Side-chain choices in a nanobody against YunG

A surface that mixes acidic and hydrophobic groups poses a chemical problem: a binder must cover the nonpolar parts without stripping the nearby carboxylates of hydrogen-bond partners. YunG, from Gammaproteobacteria, presents such a surface. All structures and binding effects described here come from computation, not measurement.

Target sequence: MKPSIDDVLKALQESWSLESTEEPENWTPSNPSRGQCGISSLIINDYFGGKLVLWKVFLRGEQVGFHYSNELPGGTPFDSTGDQFWESEELKEPSPFERPDKPPKNGAERYLNLSNLVRSKLENYRAEVKVST

Starting nanobody sequence: ELQLVESGGGLVQAGGSLTVSCAASGFTLGLYTMGWSRQAPGKERELVAYIKRTGGTYYEDTVKGRFTISRDNAKNTLYLQMNSLKPEDTAMYYCARILLRYSEADYWGQGTQVTVSG

The predicted pose of the binder on its target:
């Protein structure tokens, strides 16, 4: 049975950690999505398909980085980590693109580890539903 | 089908208080940043407040200190407690799910009217 997007989002939110972030210096338990956007967008794409979306991140008018989000099939935007940004950070210039056929160049181990955690959480949710019903 | 249904609006005297509610269905409210926007006659819709899934809040300057956003995840319901209401707060109040950044919503309710007289 295919999980809902809420199920996958919940699993991501419960799995993000200091070990899955690409920004350990900026990560906190109160901002757990910080630094997770690249691998989280791949995991959303694993379950739902569609495109990835690349954004530029600006701080005080200067580009300081990039951000990834999703465009679900049918064109619906989705951003599992959009709440990570500080108020001074600004996202600009969204650019949808097809997910490359090759594994991620950076963060392949973090992606695999987070993906495994998400899968385990989703299996547990299904087991909990069966017990409760 | 995702739905946001606002209620609790009404007519209130200046200086009074009012709480508006938003019942969500079709999705789990607590997984998302949720917010309140308002639209006064002849004006554009403006974001009033939002609450992140982790509990952090934002308030527009003109309501800060007077309005409180909160939610009850067990009831899948968002709230806006409005105190010290002014005639300038008169507007249609909309519940919103904020998905792409704090300024953009992907779903809106039908709104509930708040009218502040005096």
């Amino acid at each position: 049975m295919k999980p809902s997007i809420d199920d996958v989002l919940k699993a991501l939110q419960e799995s993000w950690s200091l070990e899955s972030t690409e920004e350990p210096e900026n990560w906190t338990p109160s901002n757990p999505s910080r630094g997770q956007c690249g691998i989280s967008s791949l995991i959303i794409n694993d379950y739902f398909g569609g495109k990835l979306v690349l954004w530029k991140v600006f701080l005080r008018g200067e580009q300081v980085g990039f951000h990834y989000s999703n465009e679900l099939p049918g064109g619906t935007p989705f951003d599992s980590t959009g709440d990570q940004f500080w108020e001074s950070e600004e996202l600009k210039e969204p650019s949808p693109f097809e997910r490359p056929d090759k594994p991620p160049k950076n963060g392949a181990e973090r992606y695999l580890n987070l993906s495994n955690l998400v899968r385990s959480k989703l299996e547990n949710y299904r087991a909990e539903v069966k017990v409760s019903t | 089908e995702l739905q946001l249904v606002e209620s609790g609006g009404g007519l209130v005297q200046a200086g009074g208080s009012l709480t508006v509610s938003c019942a969500a269905s079709g999705f789990t409210l607590g997984l998302y940043t949720m917010g309140w926007s308002r639209q006064a006659p002849g004006k554009e819709r403006e974001l009033v407040a939002y609450i992140k899934r982790t509990g952090g809040t934002y308030y527009e300057d003109t309501v800060k200190g007077r309005f409180t956003i909160s939610r009850d995840n067990a009831k899948n319901t968002l709230y806006l407690q409005m105190n010290s209401l002014k005639p300038e707060d008169t507007a249609m109040y909309y519940c919103a799910r904020i998905l792409l950044r704090y300024s953009e919503a992907d779903y809106w309710g039908q709104g509930t009217q708040v009218t502040v007289s005096g």

Numbering is sequential along each chain and follows no antibody scheme. At the start, the binder's CDR1 (T28, L31, Y32) lies along the target's helical residues D6, L9, K10 and Q13. In CDR2, Y50, R53 and T54 meet target E87, D83 and P32, respectively. In CDR3, L99 rests on target P77 and F78, and L100 on target W55. Each mutant is built from the best design so far, the incumbent, and replaces it only if predicted to bind better.

1. Versus the incumbent, the L100K mutant is predicted to be an equally good binder. Lysine keeps this CDR3 position against target W55, reaches L91 and forms a salt bridge with D79. The cost of desolvating the charges may cancel that gain. Leucine stays.

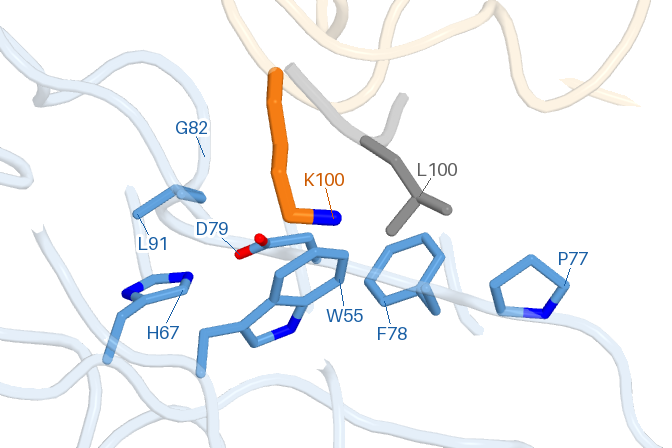
L100K near target W55, D79 and L91, with the old side chain gray, the new one orange and target residues blue. Each close-up shows one of several predicted models, with close polar atoms joined by dashes; some don't hold up in repeat predictions, and the text doesn't count them.

2. Swapping in R101T is expected to strengthen binding. In CDR3, arginine only grazes target E90, whereas threonine nestles against target W55 and L91 and hydrogen-bonds to D79. The pose shifts: binder K52 bonds to the backbone of target D83, while binder L99 leaves target F78. The smaller residue probably permits a closer fit. R101T is carried forward.

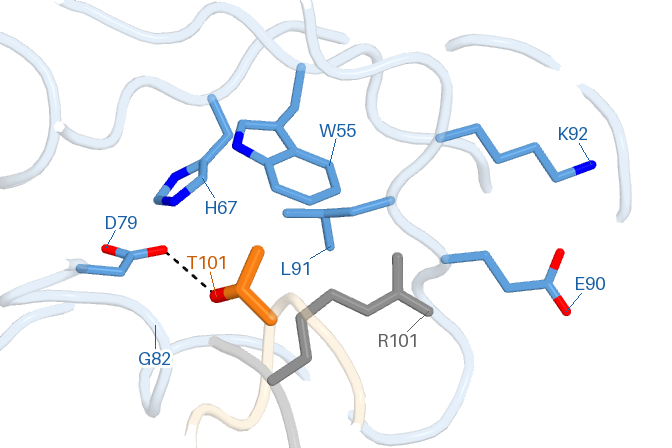
R101T beside target W55, D79, E90 and L91.

3. The Y102R mutation seems to do little to predicted binding. Both side chains at this CDR3 position lie against target W55 and P77. Tyrosine's hydrogen bond to target S69 disappears, perhaps offset by new contacts from binder T101 to target G82 and F85. Tyrosine stays.

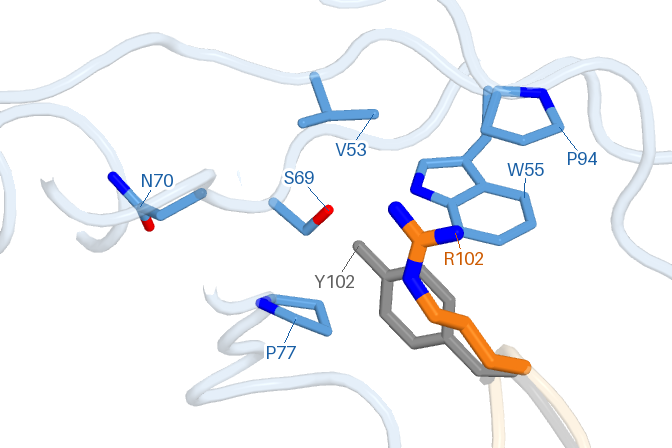
Y102R with target W55, S69 and P77.

4. The S103T mutant is computed to bind more weakly than the incumbent. Neither serine nor threonine at this CDR3 position touches the target consistently, so the contacts do not explain the loss. Serine is retained.

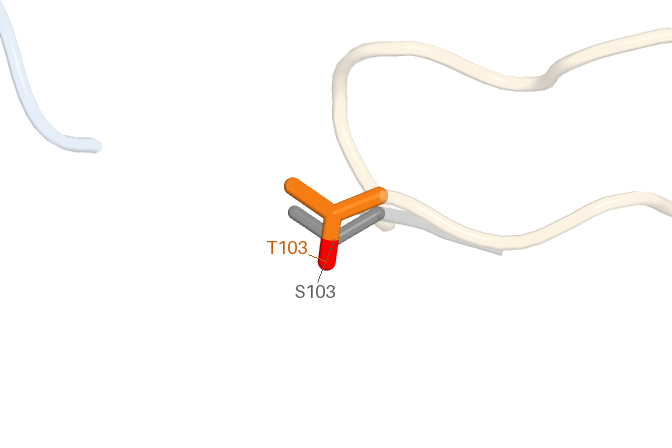
S103T, with no target residue close enough to be drawn.

5. Introducing R53K is predicted to leave a much weaker binder. The CDR2 arginine lies across target Q13 and W16 and pairs with D83. Lysine keeps that salt bridge and adds hydrogen bonds to target Q13 and the S80 backbone, but loses W16. Its compact charge may be harder to accommodate here, although the contacts alone hardly explain so large a drop. The incumbent stands.

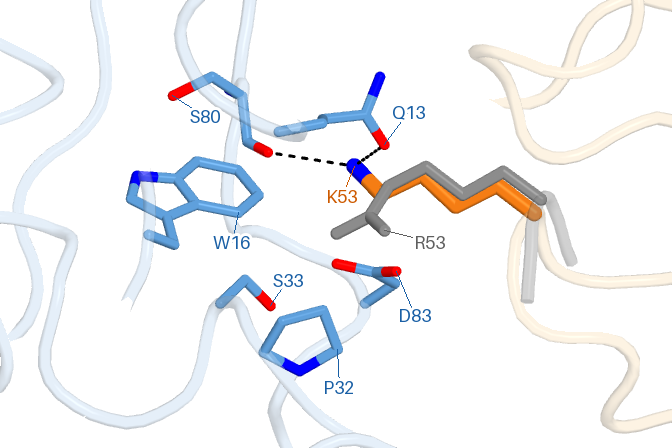
R53K among target Q13, W16, S80 and D83.

6. The Y58R mutation appears to help modelled binding. Tyrosine at this CDR2 position has no lasting contact with the target. Arginine reaches target E87 and forms a salt bridge, which plausibly accounts for the gain. Y58R joins the incumbent.

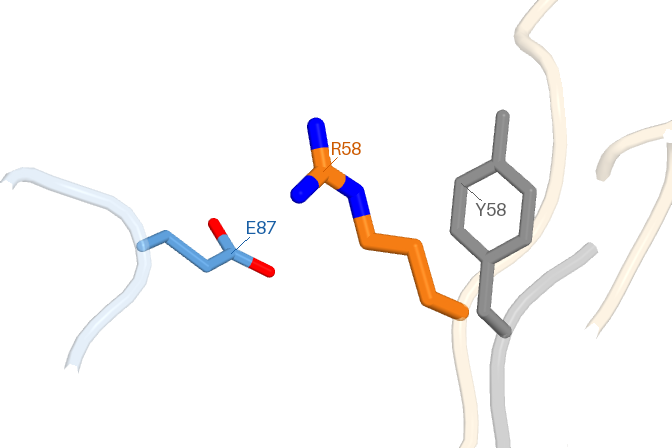
Y58R next to target E87.

7. Against the incumbent, L31I is predicted to be the weaker binder. This CDR1 residue keeps its contacts with target D6 and L9 and its backbone hydrogen bond to Q13, but now leans on Q13 instead of K10. Branching nearer the backbone may fit the helix surface less well. Leucine remains.

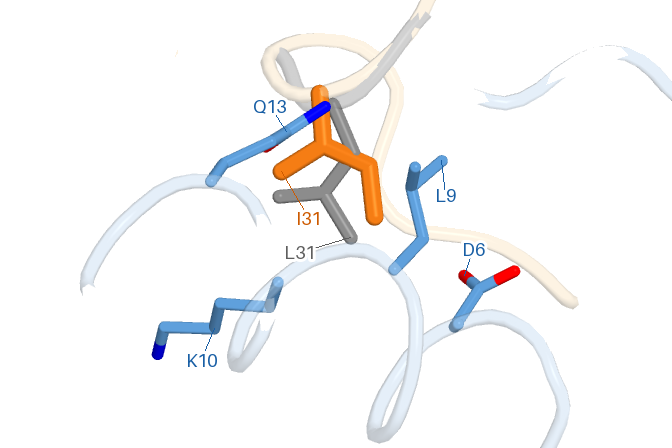
L31I against target D6, L9, K10 and Q13.

8. Swapping in E104I is expected to leave binding about the same. Glutamate and isoleucine both merely brush target P77, suggesting that this CDR3 position is too peripheral for the change to matter. Glutamate is kept.

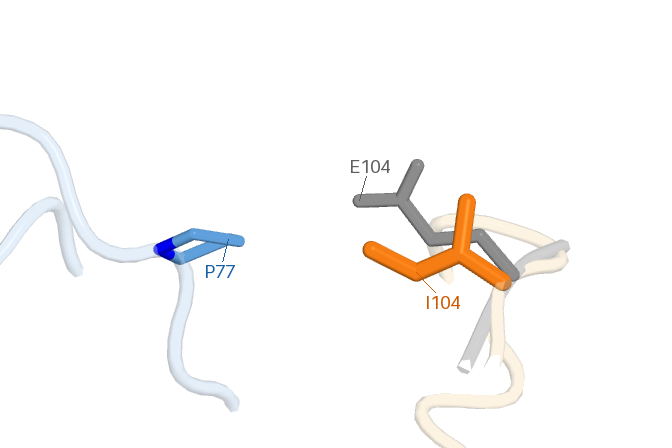
E104I near target P77.

9. The L99H mutation seems to hurt predicted binding badly. Histidine trades leucine's contact with target P77 for one with F78 and a hydrogen bond to the D79 backbone. Elsewhere, amid some gains, binder L31 loses its backbone bond to target Q13, and binder L100 leaves target D83. The rigid ring may unsettle the wider interface. Leucine stays.

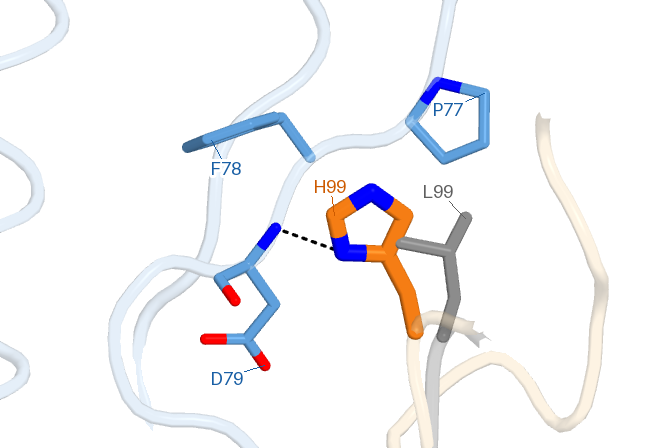
L99H beside target P77, F78 and D79.

10. Compared with the incumbent, T101D is computed to be a far weaker binder. Threonine sits against target W55 and L91 and hydrogen-bonds to D79. The mutant cannot be placed reliably on the target, so its contacts are unknown, but repulsion between aspartate and target D79 is a reasonable inference. Threonine is retained.

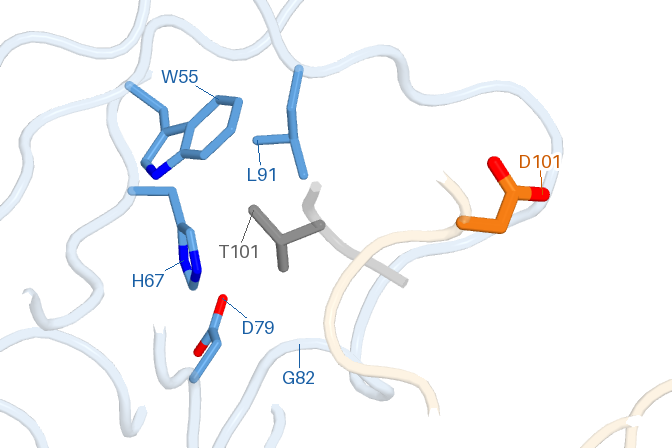
T101D laid onto the earlier design's pose, near target W55, D79 and L91.

11. Introducing L100R is predicted to give a stronger binder. Leucine by now touches only target D83, whereas arginine spans target W55, G82 and L91 and forms a salt bridge with D79. The pose shifts, bringing binder Y32 and L99 onto target F78, while binder T101 gives up target W55 and D79. A flat guanidinium group may suit this aromatic and acidic patch better than lysine does, though mutant 1 has a different background. L100R is carried forward.

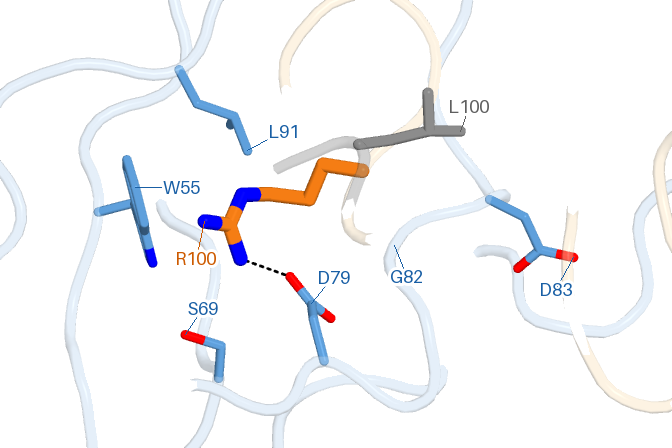
L100R among target W55, D79, G82, D83 and L91.

12. The T101Y mutation appears to do substantial harm to modelled binding. Both residues make a backbone-to-backbone hydrogen bond with target G82. Tyrosine also contacts target E90 and L91, bonding to the latter's backbone, but binder K52 loses its bond to the backbone of target D83. The extra bulk may disturb the seating of CDR2. Threonine stays.

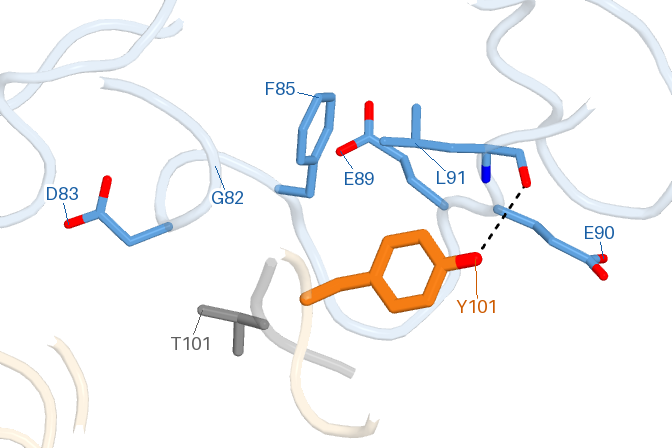
T101Y with target G82, D83, E90 and L91.

13. Versus the incumbent, R100F is expected to be much the weaker binder. Phenylalanine only skims target G82 and D83, abandoning W55, L91 and the D79 salt bridge. Binder L99 also loses target F78 and D79. Binder T101 returns to target W55 and D79, but apparently cannot compensate. Arginine remains.

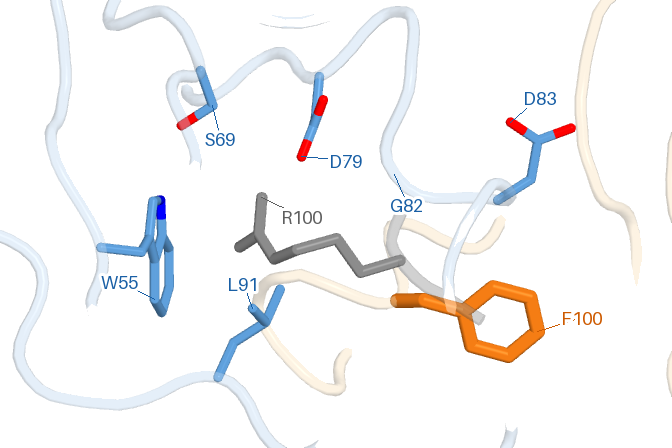
R100F near target W55, D79, G82, D83 and L91.

14. Swapping in L99F is predicted to weaken binding greatly. Like leucine, phenylalanine touches target P77, F78 and D79. However, binder Y32 loses target F78, and binder R100 gains target F85 while fitting less closely against D79. As with histidine, a ring here may displace its neighbours. Leucine is kept.

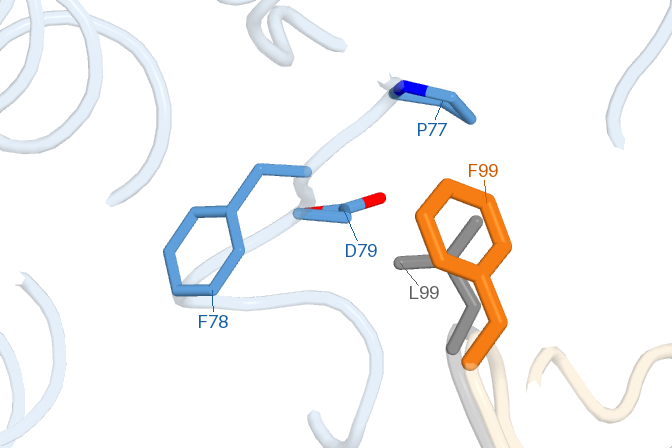
L99F against target P77, F78 and D79.

15. The R53S mutation seems to help computed binding. In this incumbent, arginine touches target Q13 but no longer pairs with D83. Serine scarcely reaches either, while binder T28 gains a hydrogen bond to target D6. Removing a long, unpaired cation may let CDR1 settle, whereas lysine in mutant 5 retains the charge and much of the length. R53S enters the incumbent.

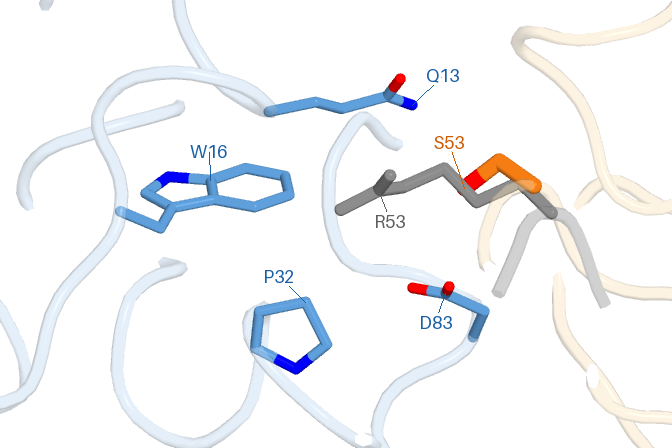
R53S among target Q13, W16, P32 and D83.

16. R100F, now in the S53 background, is predicted to bind far more weakly than the incumbent. Phenylalanine rests on target D83, forfeiting arginine's contacts with W55 and G82 and its salt bridge to D79. The pose shifts, and binder L99 again loses target F78 and D79 as binder T101 moves onto target W55 and D79. A nonpolar ring appears unable to do arginine's job. The incumbent stands.

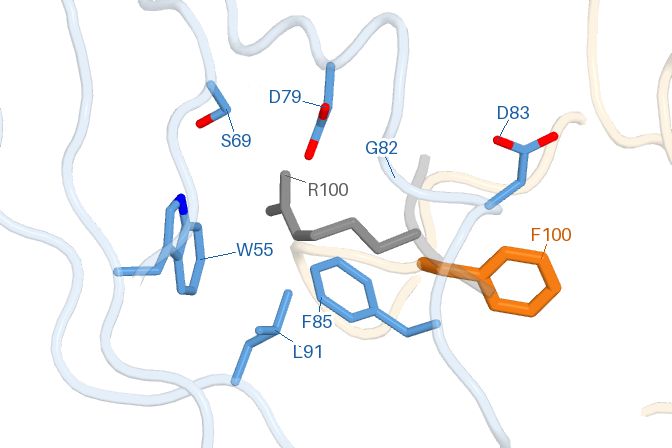
R100F with target W55, D79, G82, D83 and F85.

The best design of the series combines R53S, Y58R, L100R and R101T. It is predicted to bind far better than the starting nanobody, and its interface is modelled with confidence.

Final sequence: ELQLVESGGGLVQAGGSLTVSCAASGFTLGLYTMGWSRQAPGKERELVAYIKSTGGTRYEDTVKGRFTISRDNAKNTLYLQMNSLKPEDTAMYYCARILRTYSEADYWGQGTQVTVSG

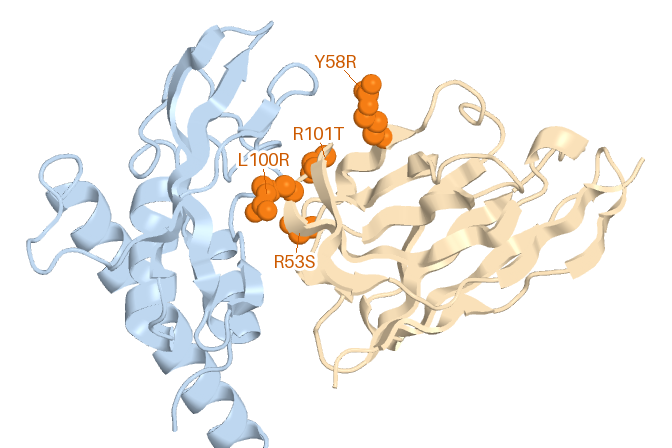
The final complex, with the target pale blue, the binder pale orange and side chains that differ from the start as orange spheres.

The predictions favor a binder that places arginine where it can pair with a target carboxylate: R58 at target E87, and R100 at target D79, where it also covers W55. They favor leucine at binder position 31, against the target helix, and at 99, over target P77 and F78. Small polar residues suit binder positions 101 and, once its salt bridge has lapsed, 53. Binder T28 and Y32 bond to target D6, and binder K52 to the backbone of target D83, although no alternatives are tested at these positions.

The predictions disfavor the rings tried at binder positions 99, 100 and 101, along with aspartate at 101, lysine at 53 and, less severely, isoleucine at 31 and threonine at 103. On this surface, added contacts alone do not ensure better predicted binding, so each side chain is best judged together with its effect on the rest of the interface.